Designing a minibinder for an actinomycete single-strand DNA-binding protein

A lysine stands out on one helix of this target, a single-strand DNA-binding protein from Actinomycetes. It is the only charged residue in a site that runs along that helix and takes in neighbouring strands and proline-bearing loops.

Target sequence: MVVRARNQAAGMSRTATDPDPAPTSSSRNDVALRGVLAVPPELRELASGDTLLVLKLTVRRQPPTSRPARPREPRQDTLTCITYAKALITRSATWQPGDVLDVEGALRRRVWRSPTGAAVAHEVECHRVRKVRVPGARGVVGDAGPA

Starting binder, 71 residues: DYYARNVMPVLVYLMRQGDHQDAYGLVGEVSRKYGSLEAARRRILGLEMSEENRRILERLFVLYRAWKAAQ

Structure prediction before any mutation:
């Protein structure tokens, strides 16, 4: 009811005590993505004092299989992936725009106050991120640029 | 140069967490990327940053040099 707003950083409380053995049957929230890092990784300091890694991942859509494509249907989505995990924050230093990343995580709903009222976003909280080697796709063309 | 810009805040983060060994590991990677510790230091400290972050990173490079010499 009124007090359902206790969803403060649902991910934070779980890491503070014990490993959570995942239930095997009643709930499922698994997200797997592969996409292109759209902008440099961003570290963001929250009011709580926590540091959050933010990744913007551009993922191509597959054409629909059970309906016709609409005339102005988007071909891709740029999705927000987040994590508090130190290991991922540290490794993110080696990721740059254009890298292909595999992400595994969970869909999270985040609510906050904005100048126009309550705002909401859905973000993927990652527990695994890996850079994918794509032969001949990156590092060959001038995207490496002079330092 | 995205690498140096990405690495700088991560180094500050690791130092603030007290994770000096992880910070040293990353300095080593940056040094290999740019060819030497001195080149890495120049690239990182050449970025715009607060005075507090500059002090943290200058301390990191001093600590790394001492740590490396003791290996």
């Amino acid at each position: 009811m009124v007090v359902r707003a206790r969803n403060q950083a649902a991910g934070m409380s779980r890491t503070a005590t014990d490993p959570d053995p995942a239930p095997t049957s009643s709930s499922r929230n698994d997200v797997a993505l592969r996409g292109v890092l759209a902008v440099p990784p961003e570290l963001r300091e929250l009011a709580s004092g926590d540091t959050l890694l933010v990744l913007k991942l551009t993922v191509r859509r597959q054409p629909p299989t059970s309906r016709p494509a609409r005339p102005r249907e988007p071909r891709q989505d740029t999705l927000t992936c987040i994590t508090y995990a130190k290991a991922l924050i540290t490794r993110s230093a080696t990721w740059q725009p254009g890298d292909v990343l595999d992400v595994e995580g969970a869909l999270r709903r985040r609510v906050w106050r904005s100048p126009t009222g309550a705002a909401v976003a859905h973000e993927v909280e990652c527990h695994r991120v890996r850079k994918v080697r794509v032969p001949g796709a990156r590092g060959v063309v001038g995207d490496a640029g002079p330092a | 140069d995205y690498y140096a810009r990405n690495v700088m805040p991560v180094l500050v983060y690791l130092m603030r967490q007290g994770d000096h060994q992880d910070a040293y590991g990353l300095v080593g990677e940056v040094s290999r990327k740019y060819g030497s510790l001195e080149a890495a230091r120049r690239r990182i400290l050449g970025l715009e940053m607060s005075e507090e972050n500059r002090r943290i990173l200058e301390r990191l490079f001093v600590l790394y040099r001492a740590w490396k010499a003791a290996q």

All structures and outcomes here are model predictions, and none comes from an experiment.

The binder lays its first helix across the site, with Tyr2 at one end, against the target's prolines, and Tyr13 and Leu14 at the other, against target Lys86. Each round mutates the best design so far and is judged against it. Only improvements are carried forward.

Round 1 tries L14Y. Binder Leu14, in the first helix, rests against target Lys86. Would dropping this mutation mean missing a better binder?

Prediction: No, drop it; computed binding declines sharply. No reliable bound arrangement emerges, perhaps because the larger ring fits poorly beside the lysine.

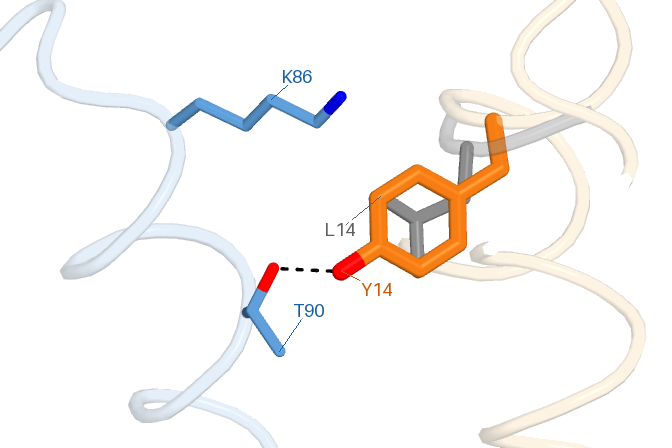
L14Y near target Lys86 and Thr90, with the old side chain gray, the new one orange and target residues blue. Throughout, dashed lines are the polar contacts of just the one model drawn; the text counts only contacts that most of the models share.

Round 2 tries Y13T. Binder Tyr13 reaches target Thr51 on a strand and Lys86 and Ile89 on the helix. Does binding survive intact?

Prediction: No, modelled binding weakens greatly, and the binder cannot be placed with confidence. Threonine is probably too short to bridge strand and helix.

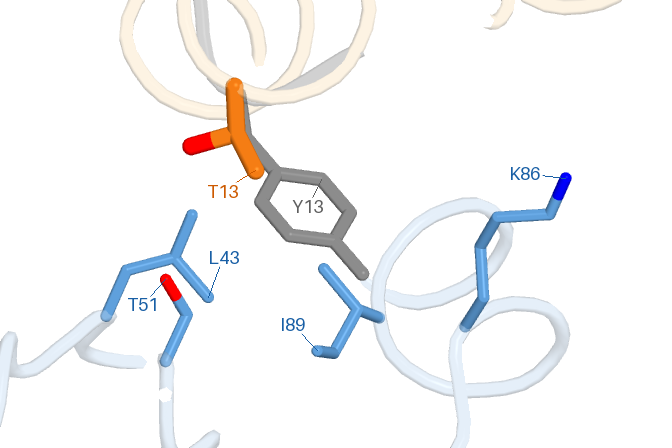
Y13T laid onto the earlier pose, with target Leu43, Thr51, Lys86 and Ile89.

Round 3 tries Y2A. Binder Tyr2, in the opening loop, lies against target Pro40 and Pro97. Is this harmful or helpful to the complex?

Prediction: Very harmful. The complex has no dependable structure. Aromatic rings stack well on prolines, and a methyl group probably cannot replace that surface.

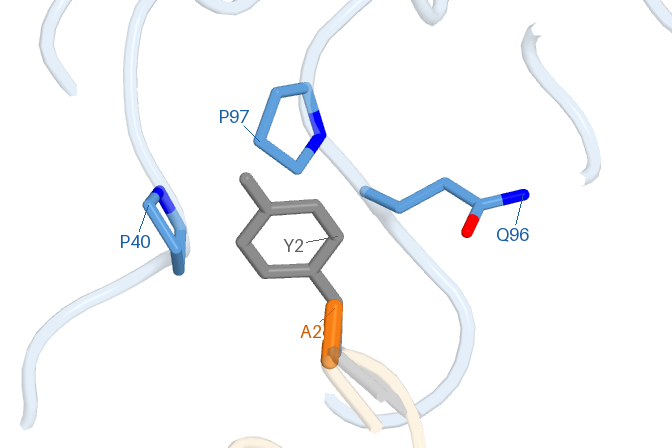
Y2A laid onto the earlier pose, with target Pro40, Gln96 and Pro97.

Round 4 tries Y13F, removing the hydroxyl from the binder ring that meets target Thr51, Lys86 and Ile89. Would skipping it cost us a better binder?

Prediction: No, it is expected to bind about the same. Phenylalanine keeps those partners, which suggests that the ring matters and the hydroxyl is dispensable.

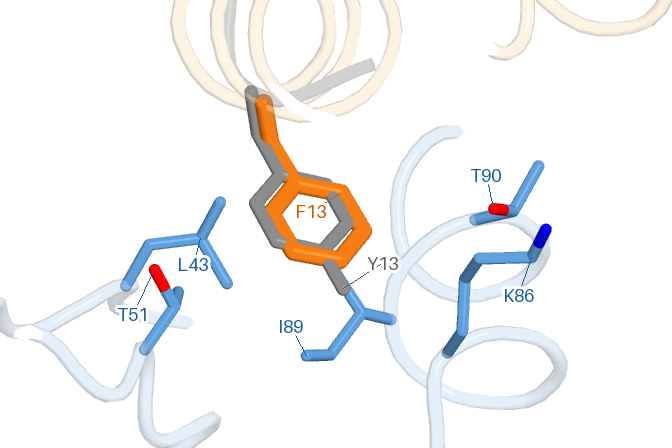
Y13F with target Leu43, Thr51, Lys86, Ile89 and Thr90.

Round 5 tries R16T. Binder Arg16, late in the first helix, only grazes target Glu45. Does binding hold up?

Prediction: No, computed binding falls steeply, leaving no convincing placement. So faint a contact does not explain the loss, though charge attraction or threonine's poor fit in helices may matter.

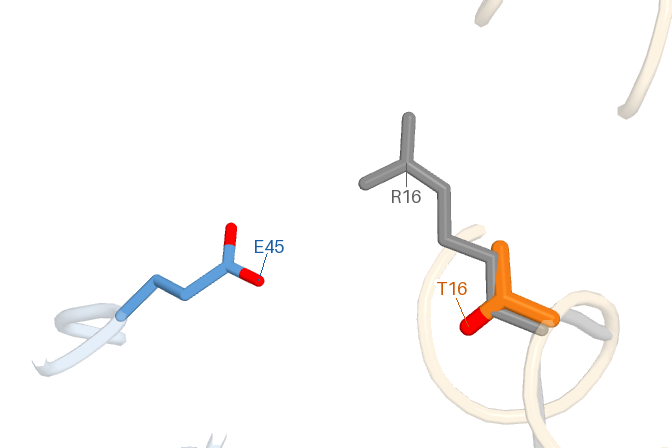
R16T laid onto the earlier pose, with target Glu45.

Round 6 tries Y2M, exchanging the binder's ring on target Pro40 and Pro97 for a flexible chain. Does this harm or help?

Prediction: Neither; it is roughly neutral, and Tyr2 stays. Methionine reaches both prolines, so a long nonpolar side chain can apparently stand in for the ring.

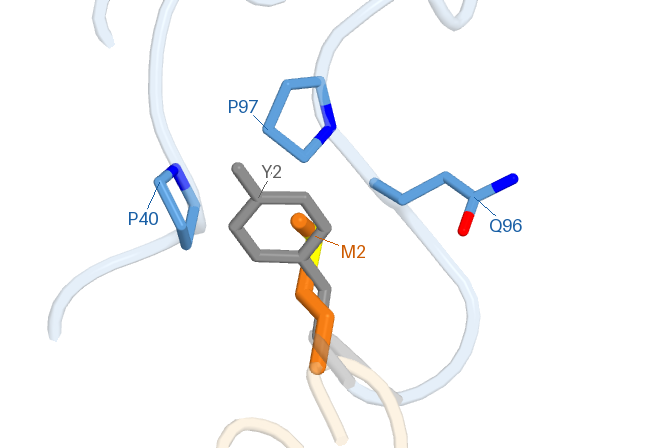
Y2M with target Pro40, Gln96 and Pro97.

Round 7 tries Q17K. Binder Gln17, near the end of the first helix, has no lasting contact with the target. Would leaving it out mean missing a better binder?

Prediction: Yes, keep it; modelled binding improves, and Q17K is carried forward. Lys17 has no steady partner either, while binder Val10 and Leu26 ease off target Ala93. The contacts do not explain the gain.

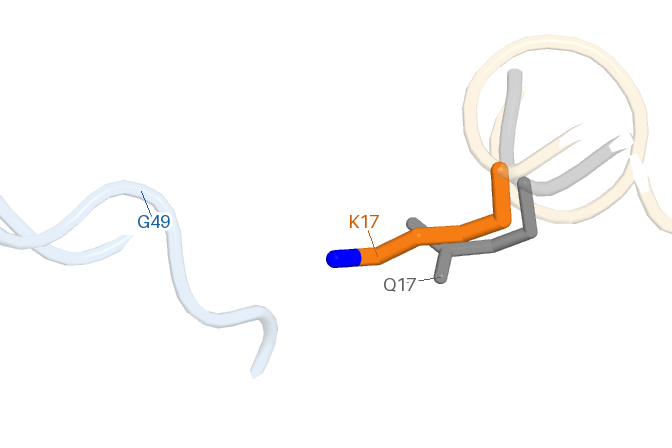
Q17K with target Gly49.

Round 8 tries D22M. Binder Asp22, in the second helix, forms a salt bridge with target Lys86. Does binding come through intact?

Prediction: Yes, computed binding is about the same, so Asp22 stays. Methionine lies against target Lys86 and Thr90, and this packing may offset the lost charge pair.

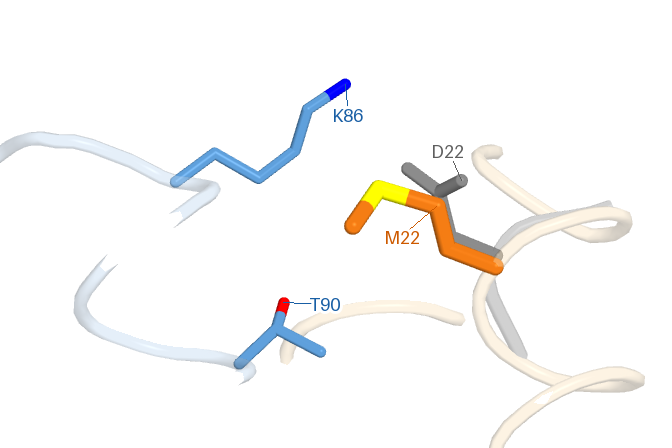
D22M with target Lys86 and Thr90.

Round 9 tries Y3R with A66R. Binder Tyr3, early in the first helix, rests on target Ala93 and Thr94, while binder Ala66, in the fourth helix, has no steady target contact. Is the pair harmful or helpful?

Prediction: Helpful, and both are kept. Arg3 packs against and hydrogen-bonds to target Gln96, while Arg66 finds no lasting partner. Binder Tyr2 shifts from the prolines to target Ala93 and Thr94, and binder Pro9 settles on target Leu43. Arg3 is the more obvious contributor, but neither mutation is tested alone.

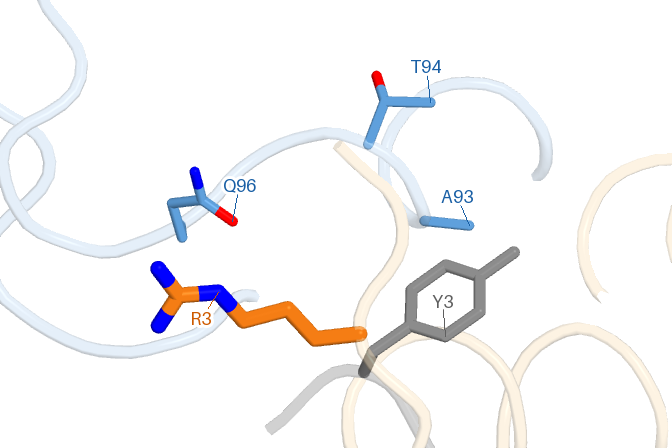
Y3R with target Ala93, Thr94 and Gln96.

Round 10 tries V7S. Binder Val7, in the first helix, just brushes target Ala93. Would discarding this mutation lose us a better binder?

Prediction: Yes, it is expected to bind better, and it joins the best design so far. Ser7 still only brushes Ala93. Binder Tyr2 gains target Gln96 and binder Arg3 gains target Thr94, while Tyr2 and Val10 leave Ala93. The smaller side chain may let the helix settle differently.

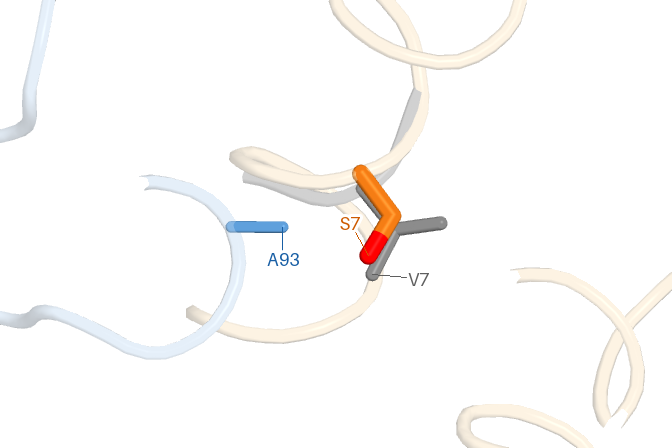
V7S with target Ala93.

Round 11 tries Y2L with N6F. Binder Tyr2 now lies on target Gln96 and Pro97. Binder Asn6, in the first helix, touches target Ala93 and hydrogen-bonds to the backbone of target Trp95. Does binding survive both changes?

Prediction: No, modelled binding is much weaker. Leu2 hardly reaches Gln96, Phe6 occupies target Pro40, Gln96 and Pro97, and binder Val10 regains Ala93. Phenylalanine cannot make the backbone hydrogen bond, a plausible cost, but the two mutations cannot be separated.

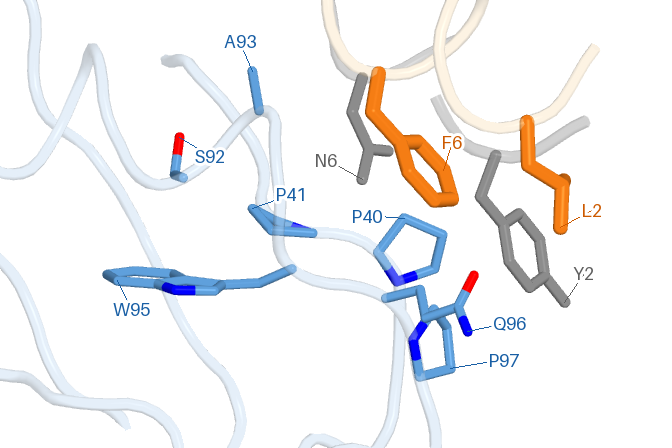
N6F and Y2L with target Pro40, Ala93, Trp95, Gln96 and Pro97.

Round 12 tries V10N. Binder Val10, midway along the first helix, sits against target Ile89. Does this help the complex or harm it?

Prediction: It does great harm, and no trustworthy complex emerges. A polar amide probably pays to shed water beside isoleucine without gaining a hydrogen bond in return.

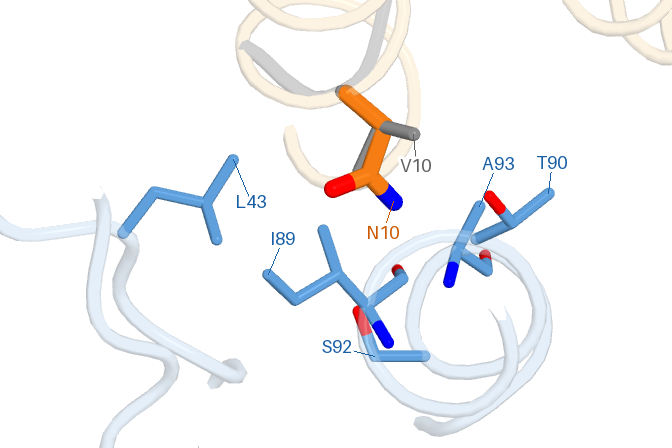
V10N laid onto the earlier pose, with target Leu43, Ile89, Thr90, Ser92 and Ala93.

Round 13 tries R3Y with S7V, restoring two starting residues. Binder Arg3 leans on target Thr94, and binder Ser7 skims target Ala93. Would dropping the pair mean missing a better binder?

Prediction: No, drop it; computed binding declines. Val7 presses on Ala93, but Tyr3 only grazes Ala93 and Thr94, and binder Leu26 loses Ala93. This agrees with rounds 9 and 10, without showing how the loss is shared.

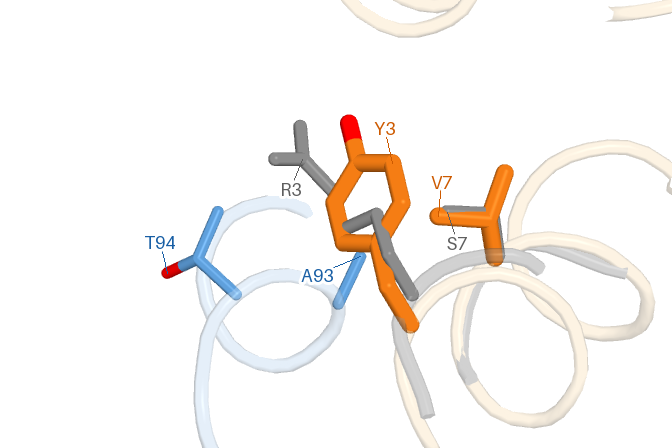
R3Y and S7V with target Ala93 and Thr94.

Round 14 tries N6D with S7V. Binder Asn6 bonds to the backbone of target Trp95 and rests on target Ala93, which binder Ser7 lightly touches. Is binding preserved?

Prediction: No, modelled binding weakens greatly. Asp6 hydrogen-bonds to target Gln96 instead, and Val7 only skims Ala93. Binder Val10 gains Ala93, but binder Arg3 and Pro9 lose target Thr94 and Leu43, respectively. S7V undoes an earlier gain, and aspartate may add to the damage because it lacks asparagine's hydrogen-bond donor.

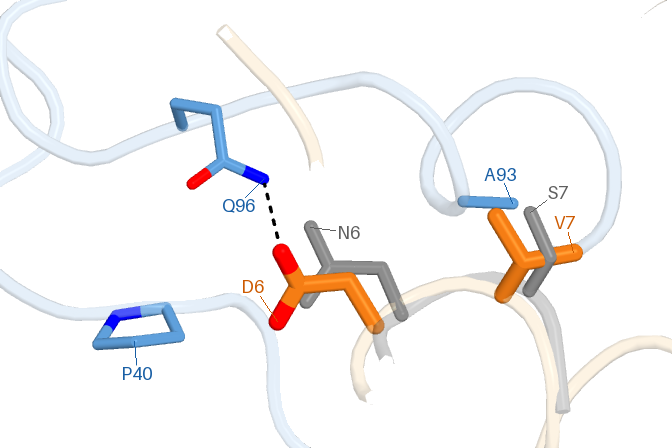
N6D and S7V with target Pro40, Ala93 and Gln96, the old binder laid onto the new pose.

Round 15 tries R5E. Binder Arg5, in the first helix, makes glancing contact with target Pro40. Is reversing its charge harmful or helpful?

Prediction: Harmful. Glu5 has no steady target partner. Binder Tyr2 loses target Gln96 and binder Arg3 loses target Thr94, though binder Val10 gains target Ala93. A negative charge may indirectly unsettle this end of the helix.

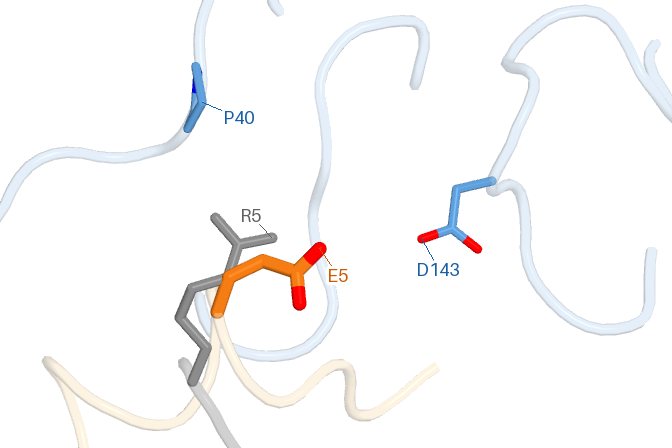
R5E with target Pro40 and Asp143.

Round 16 tries R5I, replacing the same binder arginine at the edge of target Pro40 with a nonpolar residue. Would passing it over cost us a better binder?

Prediction: No, it is expected to bind about the same. Ile5 makes no lasting target contact, which suggests that arginine's charge and light touch are both dispensable.

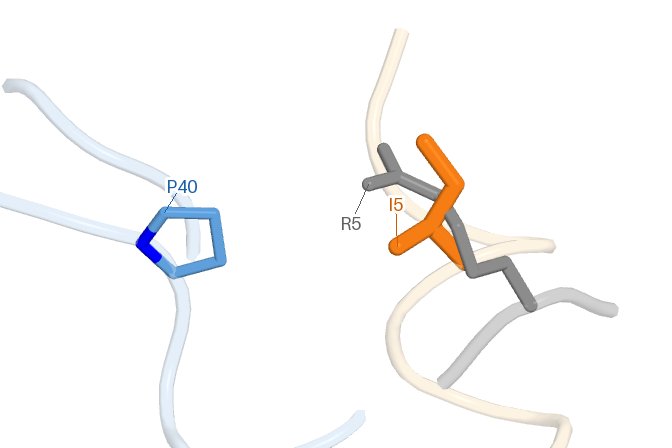
R5I with target Pro40.

Round 17 tries R5Q, putting a neutral amide where binder Arg5 brushes target Pro40. Does binding survive intact?

Prediction: Yes, and computed binding improves, so R5Q is kept. Gln5 brushes Pro40 just as lightly, so the contacts offer no explanation. An uncharged residue that suits a helix better than isoleucine may simply sit best here.

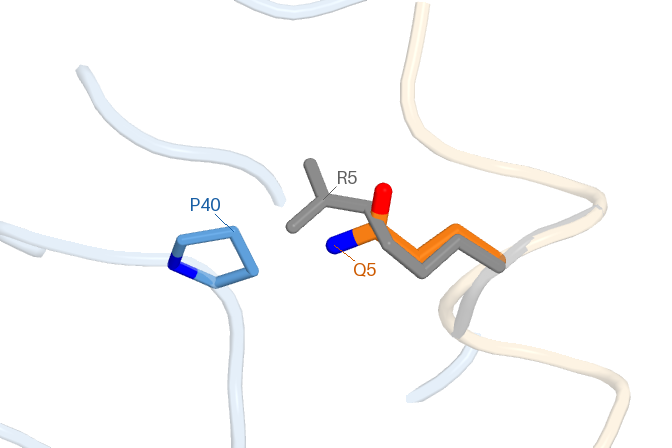
R5Q with target Pro40, the old binder laid onto the new pose.

Round 18 tries Y2I. Binder Tyr2 now covers target Pro40, Gln96 and Pro97. Is the mutation harmful or helpful?

Prediction: Harmful. Ile2 keeps only Gln96, and binder Val10 slides from target Ile89 to Ala93. Isoleucine seems to lack the reach that lets tyrosine or methionine span the prolines.

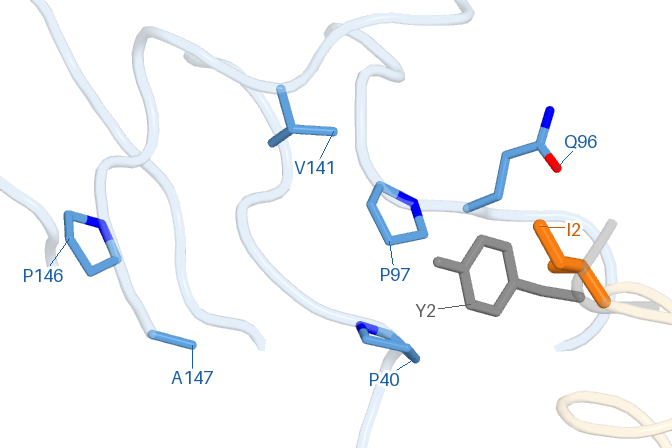
Y2I with target Pro40, Gln96, Pro97, Val141, Pro146 and Ala147.

The best design overall comes from round 17. It carries Y3R, R5Q, V7S, Q17K and A66R, has a confidently modelled interface, and is predicted to bind far better than the start.

Final sequence: DYRAQNSMPVLVYLMRKGDHQDAYGLVGEVSRKYGSLEAARRRILGLEMSEENRRILERLFVLYRRWKAAQ

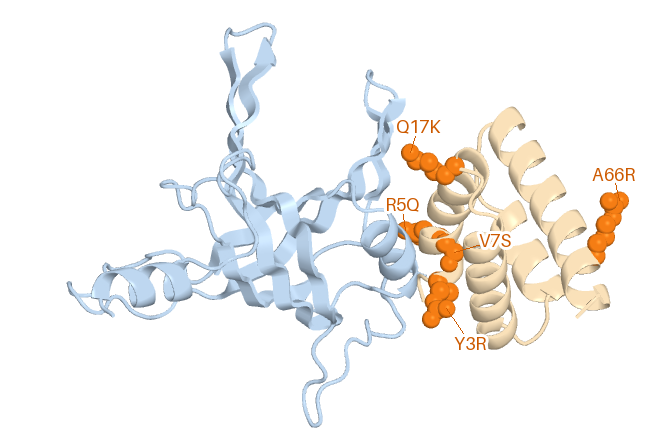
The final complex, with the target pale blue, the binder pale orange and side chains that differ from the start as orange spheres.

The predictions favor a binder helix anchored along the whole site. Binder position 2 wants tyrosine, or the similarly long methionine, to span target Pro40 and Pro97. Position 13 wants an aromatic ring across target Thr51, Lys86 and Ile89. Between them, binder Pro9 meets target Leu43, and nonpolar Val10 meets target Ile89 and Thr90. Binder Asn6 bonds to the backbone of target Trp95 and looks worth keeping, though it is only changed alongside other mutations. Binder Leu14, Asp19 and Asp22 surround target Lys86, with methionine tolerated at 22.

At the binder's margins, the predictions favor glutamine at 5, serine at 7, arginine at 16, lysine at 17 and, as a pair, arginines at 3 and 66. They argue against alanine or isoleucine at 2, glutamate at 5, a polar amide at 10, tyrosine at 14 and threonine at 13 or 16. Every predicted gain comes with the anchors left in place, so the residues around them deserve attention even when they hardly touch the target.